Student: The target is a glutathione transferase from Malvales.

Target sequence: MGEEVKLIGSSLSPFCARVEWALKLKGVEYEYVEEDLSNKSPLLLKYNPIYKKCLMGAFSACRDQGDEKEKSTESAKECFDILEKQLQGQGKKYFGGETIGYLDLALGWIPLWVDVMEEVGCMKLIESQRFPQLHQWKEDLMESSPLIKECLPPRQNLLQYFTATIIYLRSLVALNS

Starting minibinder: ETETITIENDKKTVTVTIETDDGTKRVIVTFNKEDGTITHESDYEGDKETLYWAIFQALMAAQ

Backbone model:
């Protein structure tokens, strides 16, 4: 019996799917996506569970308070350490090398979403001293194509949504403790 | 054990359901696009990781 995993693949990054679609419509993507698809990145398979942990860690750090927040923040940074080491080890601008690859698109939520979570949670996650390559990568990704920026939601909307979500999650803890 | 993620995205809401094949665990997150609020239902206690993942999926899909 085959496993039902179809939404995990398509939900790996709905942002990634939208960016890929926009790039295809502009014609730039045919050469770029074809190269990426024909050379399915073993790095994506390796880093899929790590990217989920980075996100869940950032969420926890954003929601947590007091001593638990320090623990959650360090746990999130330990996940970012893995991404930082990948960029350092390759000595490349992007995870895909000199140009954006599929892993860069799968991780493309990080520049905006983590920035918003840092603001809502009053914390630093991707700081330039510990993560110099990842910090530079997020700036380079945002400057790499106007299509990537066009696929991102307005920052103010995310700020509102994360603020409301964190208030909701904190209220659940108060009710259940 | 296999989890299924179902995302229903329309003009007003995103609904994310994560459930196991044996039906013992289910999380439903509803994101209201009009006011930016989230609610959830769960058949079990305390699996924060599944809840956070469902919320992330809902927020990503709402874009």
């Amino acid at each position: 019996m085959g496993e039902e995993v179809k939404l995990i693949g398509s939900s790996l990054s709905p942002f990634c799917a939208r960016v890929e679609w926009a790039l295809k419509l502009k014609g730039v993507e045919y050469e770029y996506v074809e190269e990426d698809l024909s050379n399915k990145s073993p790095l994506l398979l390796k880093y899929n569970p790590i990217y989920k942990k980075c996100l869940m860690g950032a969420f926890s750090a954003c929601r947590d308070q007091g001593d638990e927040k320090e623990k959650s923040t360090e746990s999130a940074k330990e996940c970012f350490d893995i991404l930082e080491k990948q960029l350092q080890g390759q000595g490349k601008k992007y995870f895909g090398g000199e140009t954006i690859g599929y892993l860069d698109l799968a991780l493309g939520w990080i520049p905006l979403w983590v920035d918003v979570m840092e603001e809502v949670g009053c914390m630093k996650l991707i700081e330039s001293q510990r993560f110099p390559q990842l910090h530079q990568w997020k700036e380079d990704l945002m400057e790499s194509s106007p299509l990537i920026k066009e696929c991102l939601p307005p920052r103010q909307n995310l700020l509102q949504y994360f603020t409301a979500t964190i208030i909701y999650l904190r209220s659940l803890v108060a009710l259940n403790s | 054990e296999t989890e299924t993620i179902t995302i229903e995205n329309d003009k007003k809401t995103v609904t994310v359901t994560i459930e196991t094949d044996d039906g013992t665990k289910r999380v439903i997150v509803t994101f209201n696009k009009e006011d930016g609020t989230i609610t959830h239902e769960s058949d079990y206690e305390g699996d924060k990781e599944t809840l956070y993942w469902a919320i992330f999926q809902a927020l990503m899909a709402a874009q």

Tutor: All the structures here, and every judgment that an edit raises, lowers or preserves binding, are computed rather than measured.

Student: Is it true, as my colleague thinks, that the variant with Tyr52Trp and Trp53Ile binds more poorly than the starting sequence?

Tutor: Yes, it is predicted to bind far more poorly, with no reliable bound structure. Both positions lie on the binder's helix. In the parent sequence, Tyr52 packs on the target's Met56, Phe59, Arg63 and Leu169 and hydrogen-bonds to Arg63, while Trp53 covers the target's Tyr51, Lys52, Leu55 and Met56. One edit trades a hydroxyl for bulk and the other removes a broad ring, so either could be responsible.

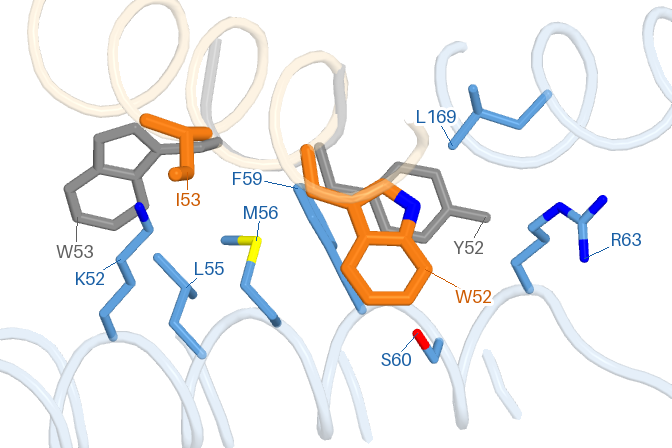
Tyr52Trp and Trp53Ile are overlaid on the parent pose near the target's Leu55, Met56, Phe59 and Arg63, with old side chains gray, new ones orange and target residues blue. Dashes in these pictures mark polar contacts in a single prediction; only those that persist from model to model count as bonds in the text.

Student: Does His40Gln tend to improve or spoil binding?

Tutor: It is predicted to spoil it badly. The binder's His40, on the fourth strand, hydrogen-bonds to the target's Tyr168 and packs on Leu172. Glutamine can also form hydrogen bonds, but the variant has no dependable pose, which suggests that the ring's shape matters too.

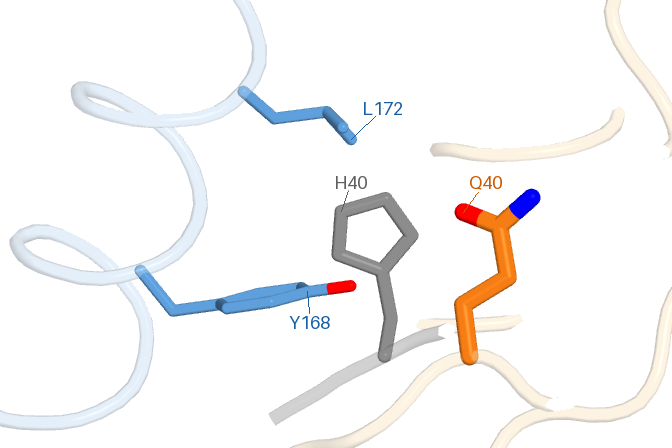
His40Gln is shown with the target's Tyr168 and Leu172.

Student: What's the binding outcome of Ile38Leu with Trp53Gln?

Tutor: A large predicted reduction, with no convincing complex. The binder's Ile38, also on the fourth strand, rests on the target's Thr165 and Tyr168. Leucine moves its branch point, while glutamine replaces Trp53's broad surface with a smaller, polar one. I cannot separate their effects.

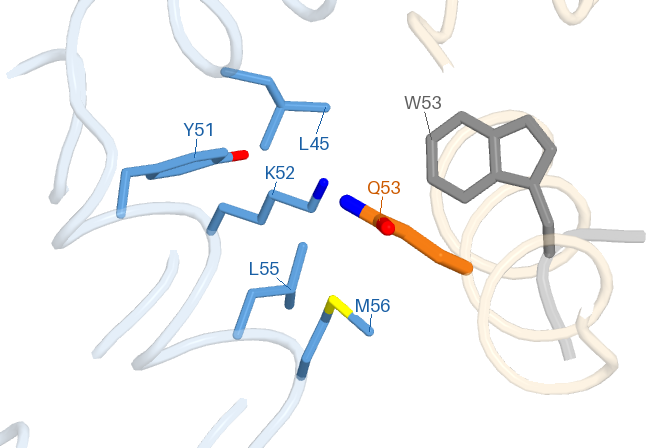
Trp53Gln is shown with the target's Tyr51, Lys52, Leu55 and Met56.

Student: My colleague thinks Glu49Val binds more poorly than the parent sequence. Is that so?

Tutor: Yes, the prediction is much worse, and the binder finds no settled position. Its Glu49, on the helix, only grazes the target's Lys52 and Met56, so contacts explain little. Losing the charge or placing a beta-branched residue in a helix might contribute.

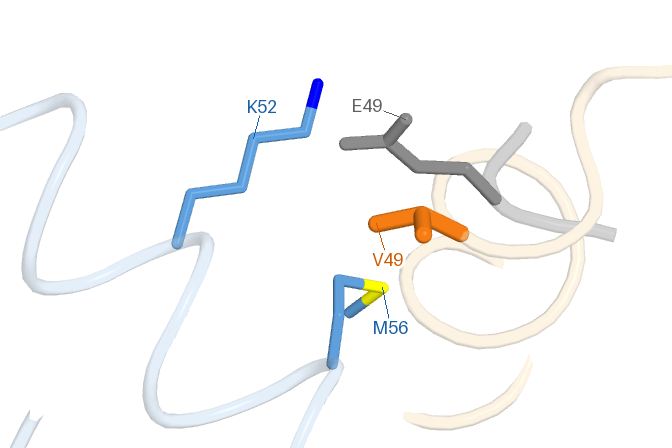
Glu49Val is overlaid on the parent pose beside the target's Lys52 and Met56.

Student: Do Asn9Ser and Met60Asp together improve or spoil binding?

Tutor: They improve predicted binding. On the binder's first strand, Asn9 has no steady contact, whereas Ser9 forms a backbone hydrogen bond with the target's strand residue Val5. On the helix, Met60 packs against the target's Pro14, Phe15, Trp109 and Trp113, whereas Asp60 makes a salt bridge with the positively charged Arg18.

The pose shifts, costing the binder's Ile38 its contact with the target's Thr165, and Tyr52 its hydrogen bond to Arg63. The new polar links may outweigh those losses, though neither edit can be credited alone. Both enter the parent sequence.

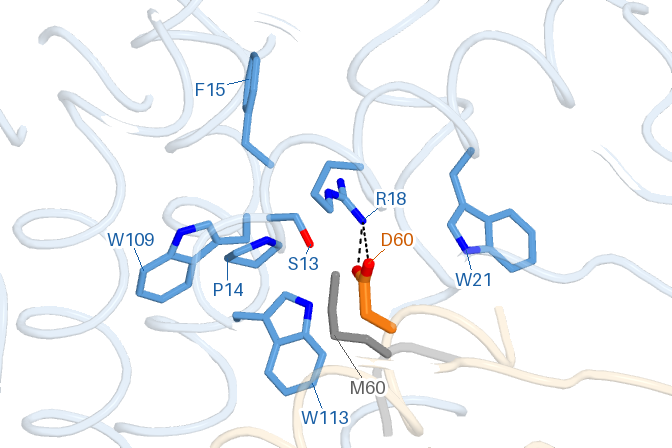
Met60Asp is shown with the target's Pro14, Phe15, Arg18, Trp109 and Trp113.

Student: What's the outcome of Phe56Trp?

Tutor: A steep fall in predicted binding, leaving no trustworthy pose. The binder's Phe56 projects from the helix onto the target's Leu55, Trp109 and Trp113. Tryptophan is aromatic too, but its larger, rigid ring may not fit this hydrophobic pocket.

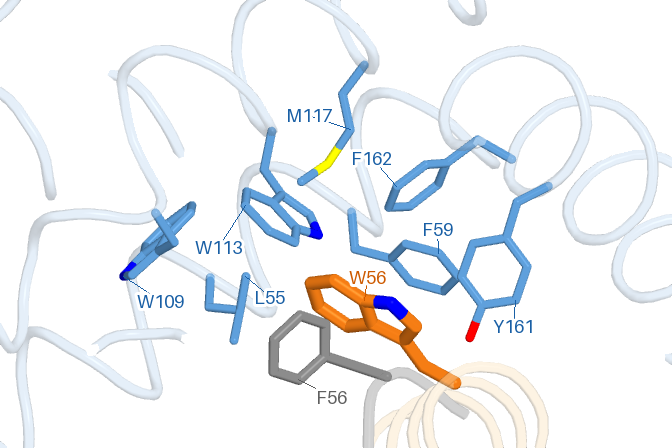
Phe56Trp is shown with the target's Leu55, Phe59, Trp109 and Trp113.

Student: Is my colleague right that Leu51Trp with Asp60Ile weakens binding?

Tutor: Yes, predicted binding is far weaker, and the complex is uncertain. The binder's helical Leu51 touches the target's Leu175, and tryptophan adds considerable bulk there. Isoleucine cannot keep Asp60's salt bridge to the target's Arg18. Either change could do the damage.

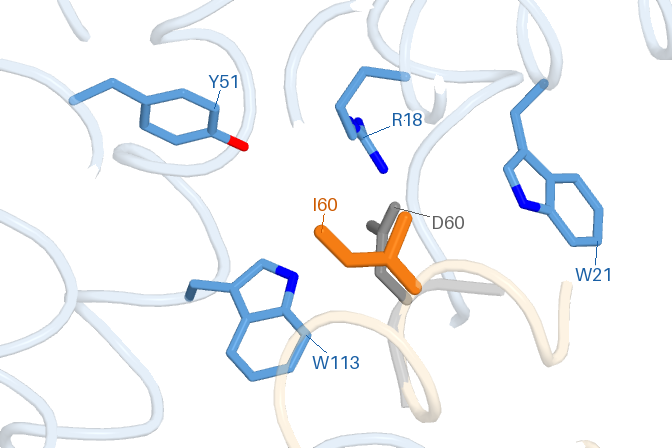
Asp60Ile is overlaid on the parent pose near the target's Arg18, Trp21, Tyr51 and Trp113.

Student: Does Ala62Ile help or harm binding?

Tutor: It is expected to harm it greatly, and no bound arrangement is reliable. The binder's Ala62, near the end of the helix, has no steady target contact, so the contacts offer no explanation.

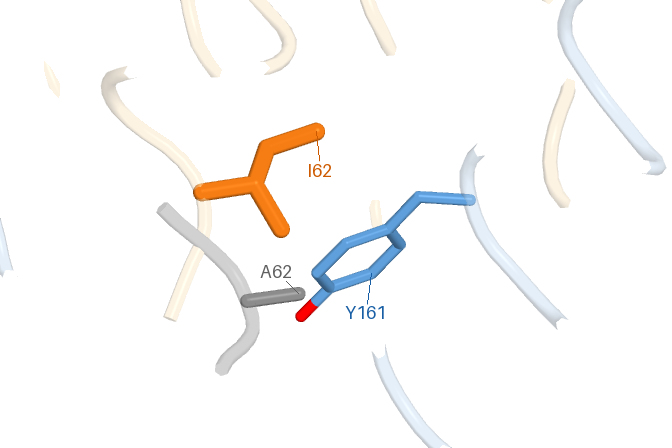
Ala62Ile is shown with the target's Tyr161.

Student: What comes of combining Phe31Leu with Phe56Trp?

Tutor: A large reduction in predicted binding, without a credible pose. The binder's Phe31, on the third strand, packs on the target's Tyr161, and leucine removes that aromatic pairing. But Phe56Trp is very unfavorable by itself, so this says little about position 31.

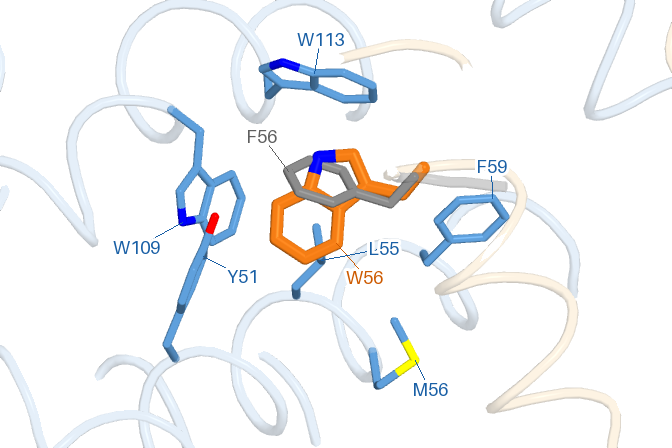
Phe56Trp is overlaid on the parent pose among the target's Leu55, Phe59, Trp109 and Trp113.

Student: Does Phe56Val bind more poorly than the parent sequence, as my colleague suspects?

Tutor: Yes, far more poorly in the prediction, with no stable placement. Valine is probably too short to replace the binder's Phe56 against the target's Leu55, Trp109 and Trp113. Being hydrophobic is apparently not enough here.

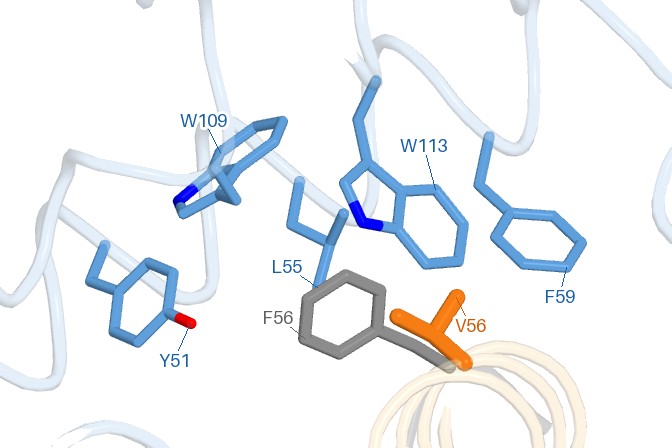
Phe56Val is overlaid on the parent pose near the target's Leu55, Trp109 and Trp113.

Student: Does Ile7Phe tend to improve or spoil binding?

Tutor: It spoils predicted binding severely, and the pose is unresolved. The binder's Ile7, on the first strand, pairs backbone to backbone with the target's Leu7. Phenylalanine has the same backbone groups, so any effect is presumably indirect, perhaps through its bulk disturbing the strand.

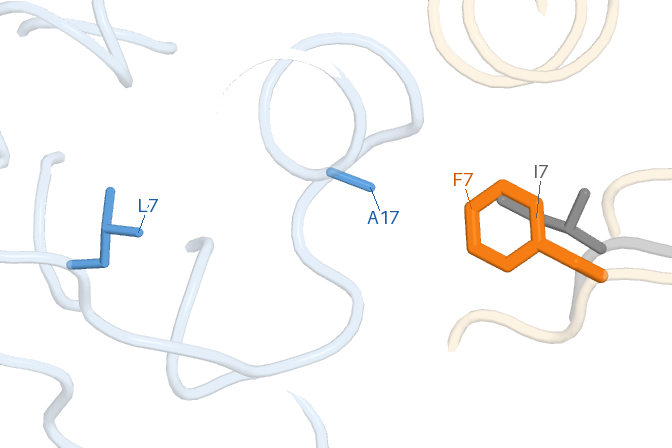
Ile7Phe is shown with the target's Leu7 and Ala17.

Student: What's the binding outcome of Leu59His?

Tutor: A predicted improvement. On the binder's helix, Leu59 packs on the target's Trp113 and Phe162. His59 keeps those contacts, adds Tyr161 and hydrogen-bonds to Thr165, while the binder's Ile38 regains its contact with Thr165. A ring bearing polar nitrogens seems well suited to an aromatic patch with a hydroxyl at its edge. His59 joins the parent sequence.

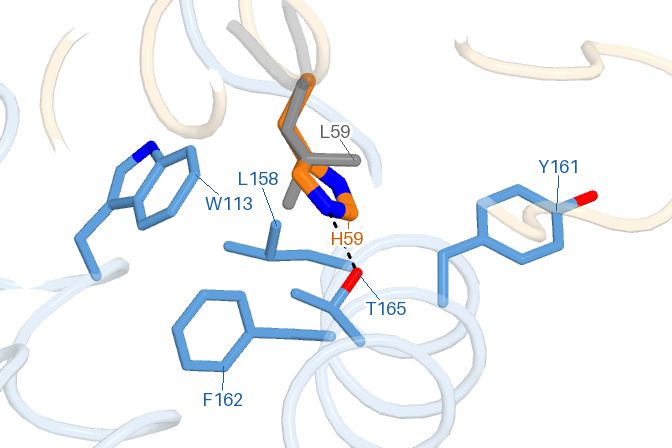
Leu59His is shown with the target's Trp113, Tyr161, Phe162 and Thr165.

Student: My colleague thinks Phe56Met binds more poorly than the parent sequence. Is that so?

Tutor: No, it is predicted to bind more strongly. In the current parent sequence, Phe56 touches the target's Leu55 and Trp113. Methionine keeps these and also reaches Phe59, Trp109 and Met117, while the binder's His59 gains contact with the target's Leu158. A long, flexible chain probably follows the pocket's shape better than a rigid ring or a short branch. The edit is carried forward.

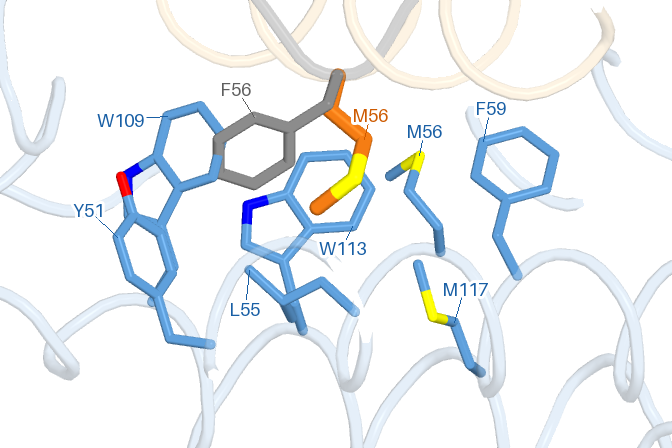
Phe56Met is shown with the target's Leu55, Phe59, Trp109, Trp113 and Met117.

Student: Does Met56Leu in the binder improve or spoil binding?

Tutor: It spoils predicted binding by a wide margin. Leucine still touches the target's Leu55, Phe59 and Trp113, but exchanges Trp109 and Met117 for the target's Met56 and Phe162. The pose shifts, and the binder's Trp53, Ile55 and His59 lose the target's Pro14, Phe59 and Leu158, respectively.

Hydrogen bonds appear from the binder's Asp35 to the target's Gln160 and from Tyr52 to Arg63, but evidently do not compensate. The shorter, branched chain may seat the whole helix less well.

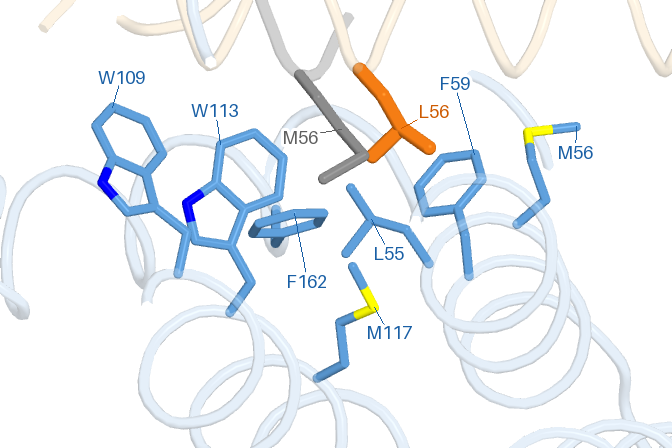
The binder's Met56Leu is shown with the target's Leu55, Phe59, Trp109, Trp113, Met117 and Phe162.

Student: What's the outcome of Tyr52Glu?

Tutor: A large predicted reduction. The binder's Tyr52 now packs on the target's Met56, Phe59, Ser60 and Leu169. Glutamate keeps Phe59 and Leu169 and forms a salt bridge with Arg63, but gives up Met56 and Ser60.

Elsewhere, the binder's Ile7 and Asp60 gain some packing, yet His40 loses its backbone hydrogen bond to the target's Tyr168, Trp53 loses Pro14, and Ile55 loses Phe59. The tyrosine ring seems to be worth more here than a charge pair.

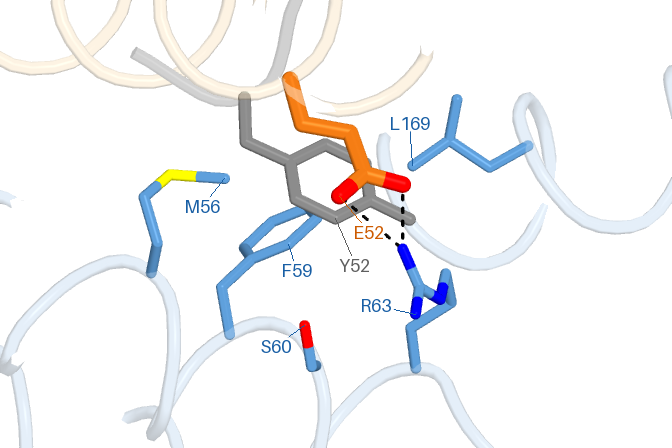
Tyr52Glu is shown with the target's Met56, Phe59, Ser60, Arg63 and Leu169.

Student: Is it true, as my colleague thinks, that Glu49Leu weakens binding?

Tutor: Yes, predicted binding drops sharply, and no pose is dependable. The binder's Glu49 now packs on the target's Met56, a contact leucine ought to suit, so packing does not explain this. Leucine favors helices yet fares badly like valine, which points to the lost charge or polarity as a possible shared cause.

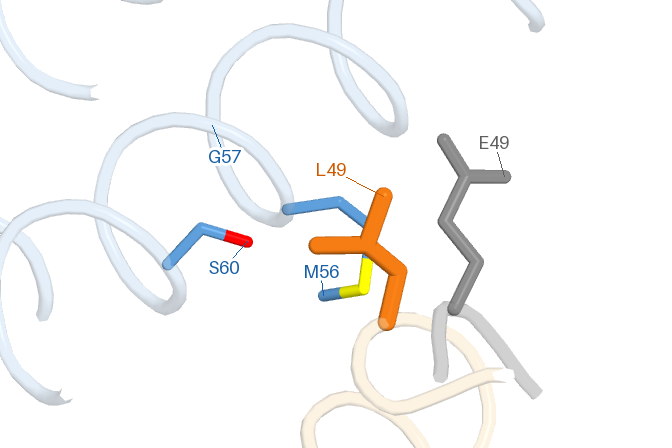
Glu49Leu is overlaid on the parent pose near the target's Met56, Gly57 and Ser60.

Student: Does Ile38Gln help or harm binding?

Tutor: It is predicted to harm it greatly, leaving the complex uncertain. The binder's Ile38 packs on the target's Thr165 and Tyr168. Glutamine probably replaces that compact nonpolar surface poorly, and it is less inclined to form a strand.

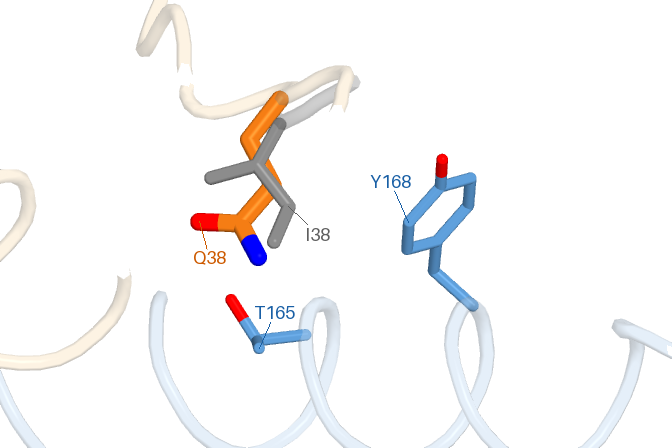
Ile38Gln is overlaid on the parent pose beside the target's Thr165 and Tyr168.

Student: Which design is best overall?

Tutor: The one carrying Asn9Ser, Phe56Met, Leu59His and Met60Asp. It is predicted to bind far better than the start, with a confidently modelled interface.

Final sequence: ETETITIESDKKTVTVTIETDDGTKRVIVTFNKEDGTITHESDYEGDKETLYWAIMQAHDAAQ

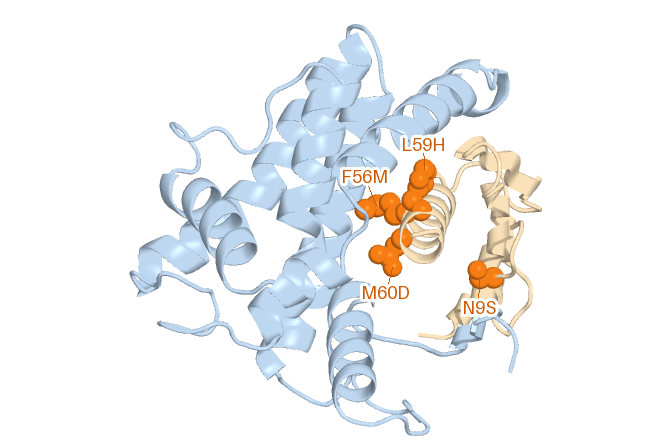
The final complex shows the target in pale blue and the binder in pale orange, with side chains that differ from the start as orange spheres.

Student: What does this target want from a binder?

Tutor: The predictions favor a helix with a hydrophobic center and well-placed polar partners. Binder position 56 does best with flexible methionine, reaching the target's Leu55, Phe59, Trp109, Trp113 and Met117. Beside it, the rings of Tyr52 and Trp53 cover the target helix around Leu55 and Phe59, and Ile55 adds nonpolar packing. His59 combines aromatic packing with a hydrogen bond to the target's Thr165. Asp60 pairs with the target's Arg18, although its benefit is seen only together with Ser9.

The binder's strands hold the flanks. Ile7 and Ser9 pair with the target's backbone at Leu7 and Val5, and Glu8 forms a salt bridge with its Lys6. Phe31 meets the target's Tyr161, while nonpolar Ile38 and hydrogen-bonding His40 hold its Tyr168.

The predictions argue against tryptophan, valine or leucine at binder position 56, glutamate at 52, glutamine at 38 or 40, and phenylalanine at 7. They also disfavor valine or leucine at 49 and isoleucine at 62, so a position with little target contact is not necessarily free to change.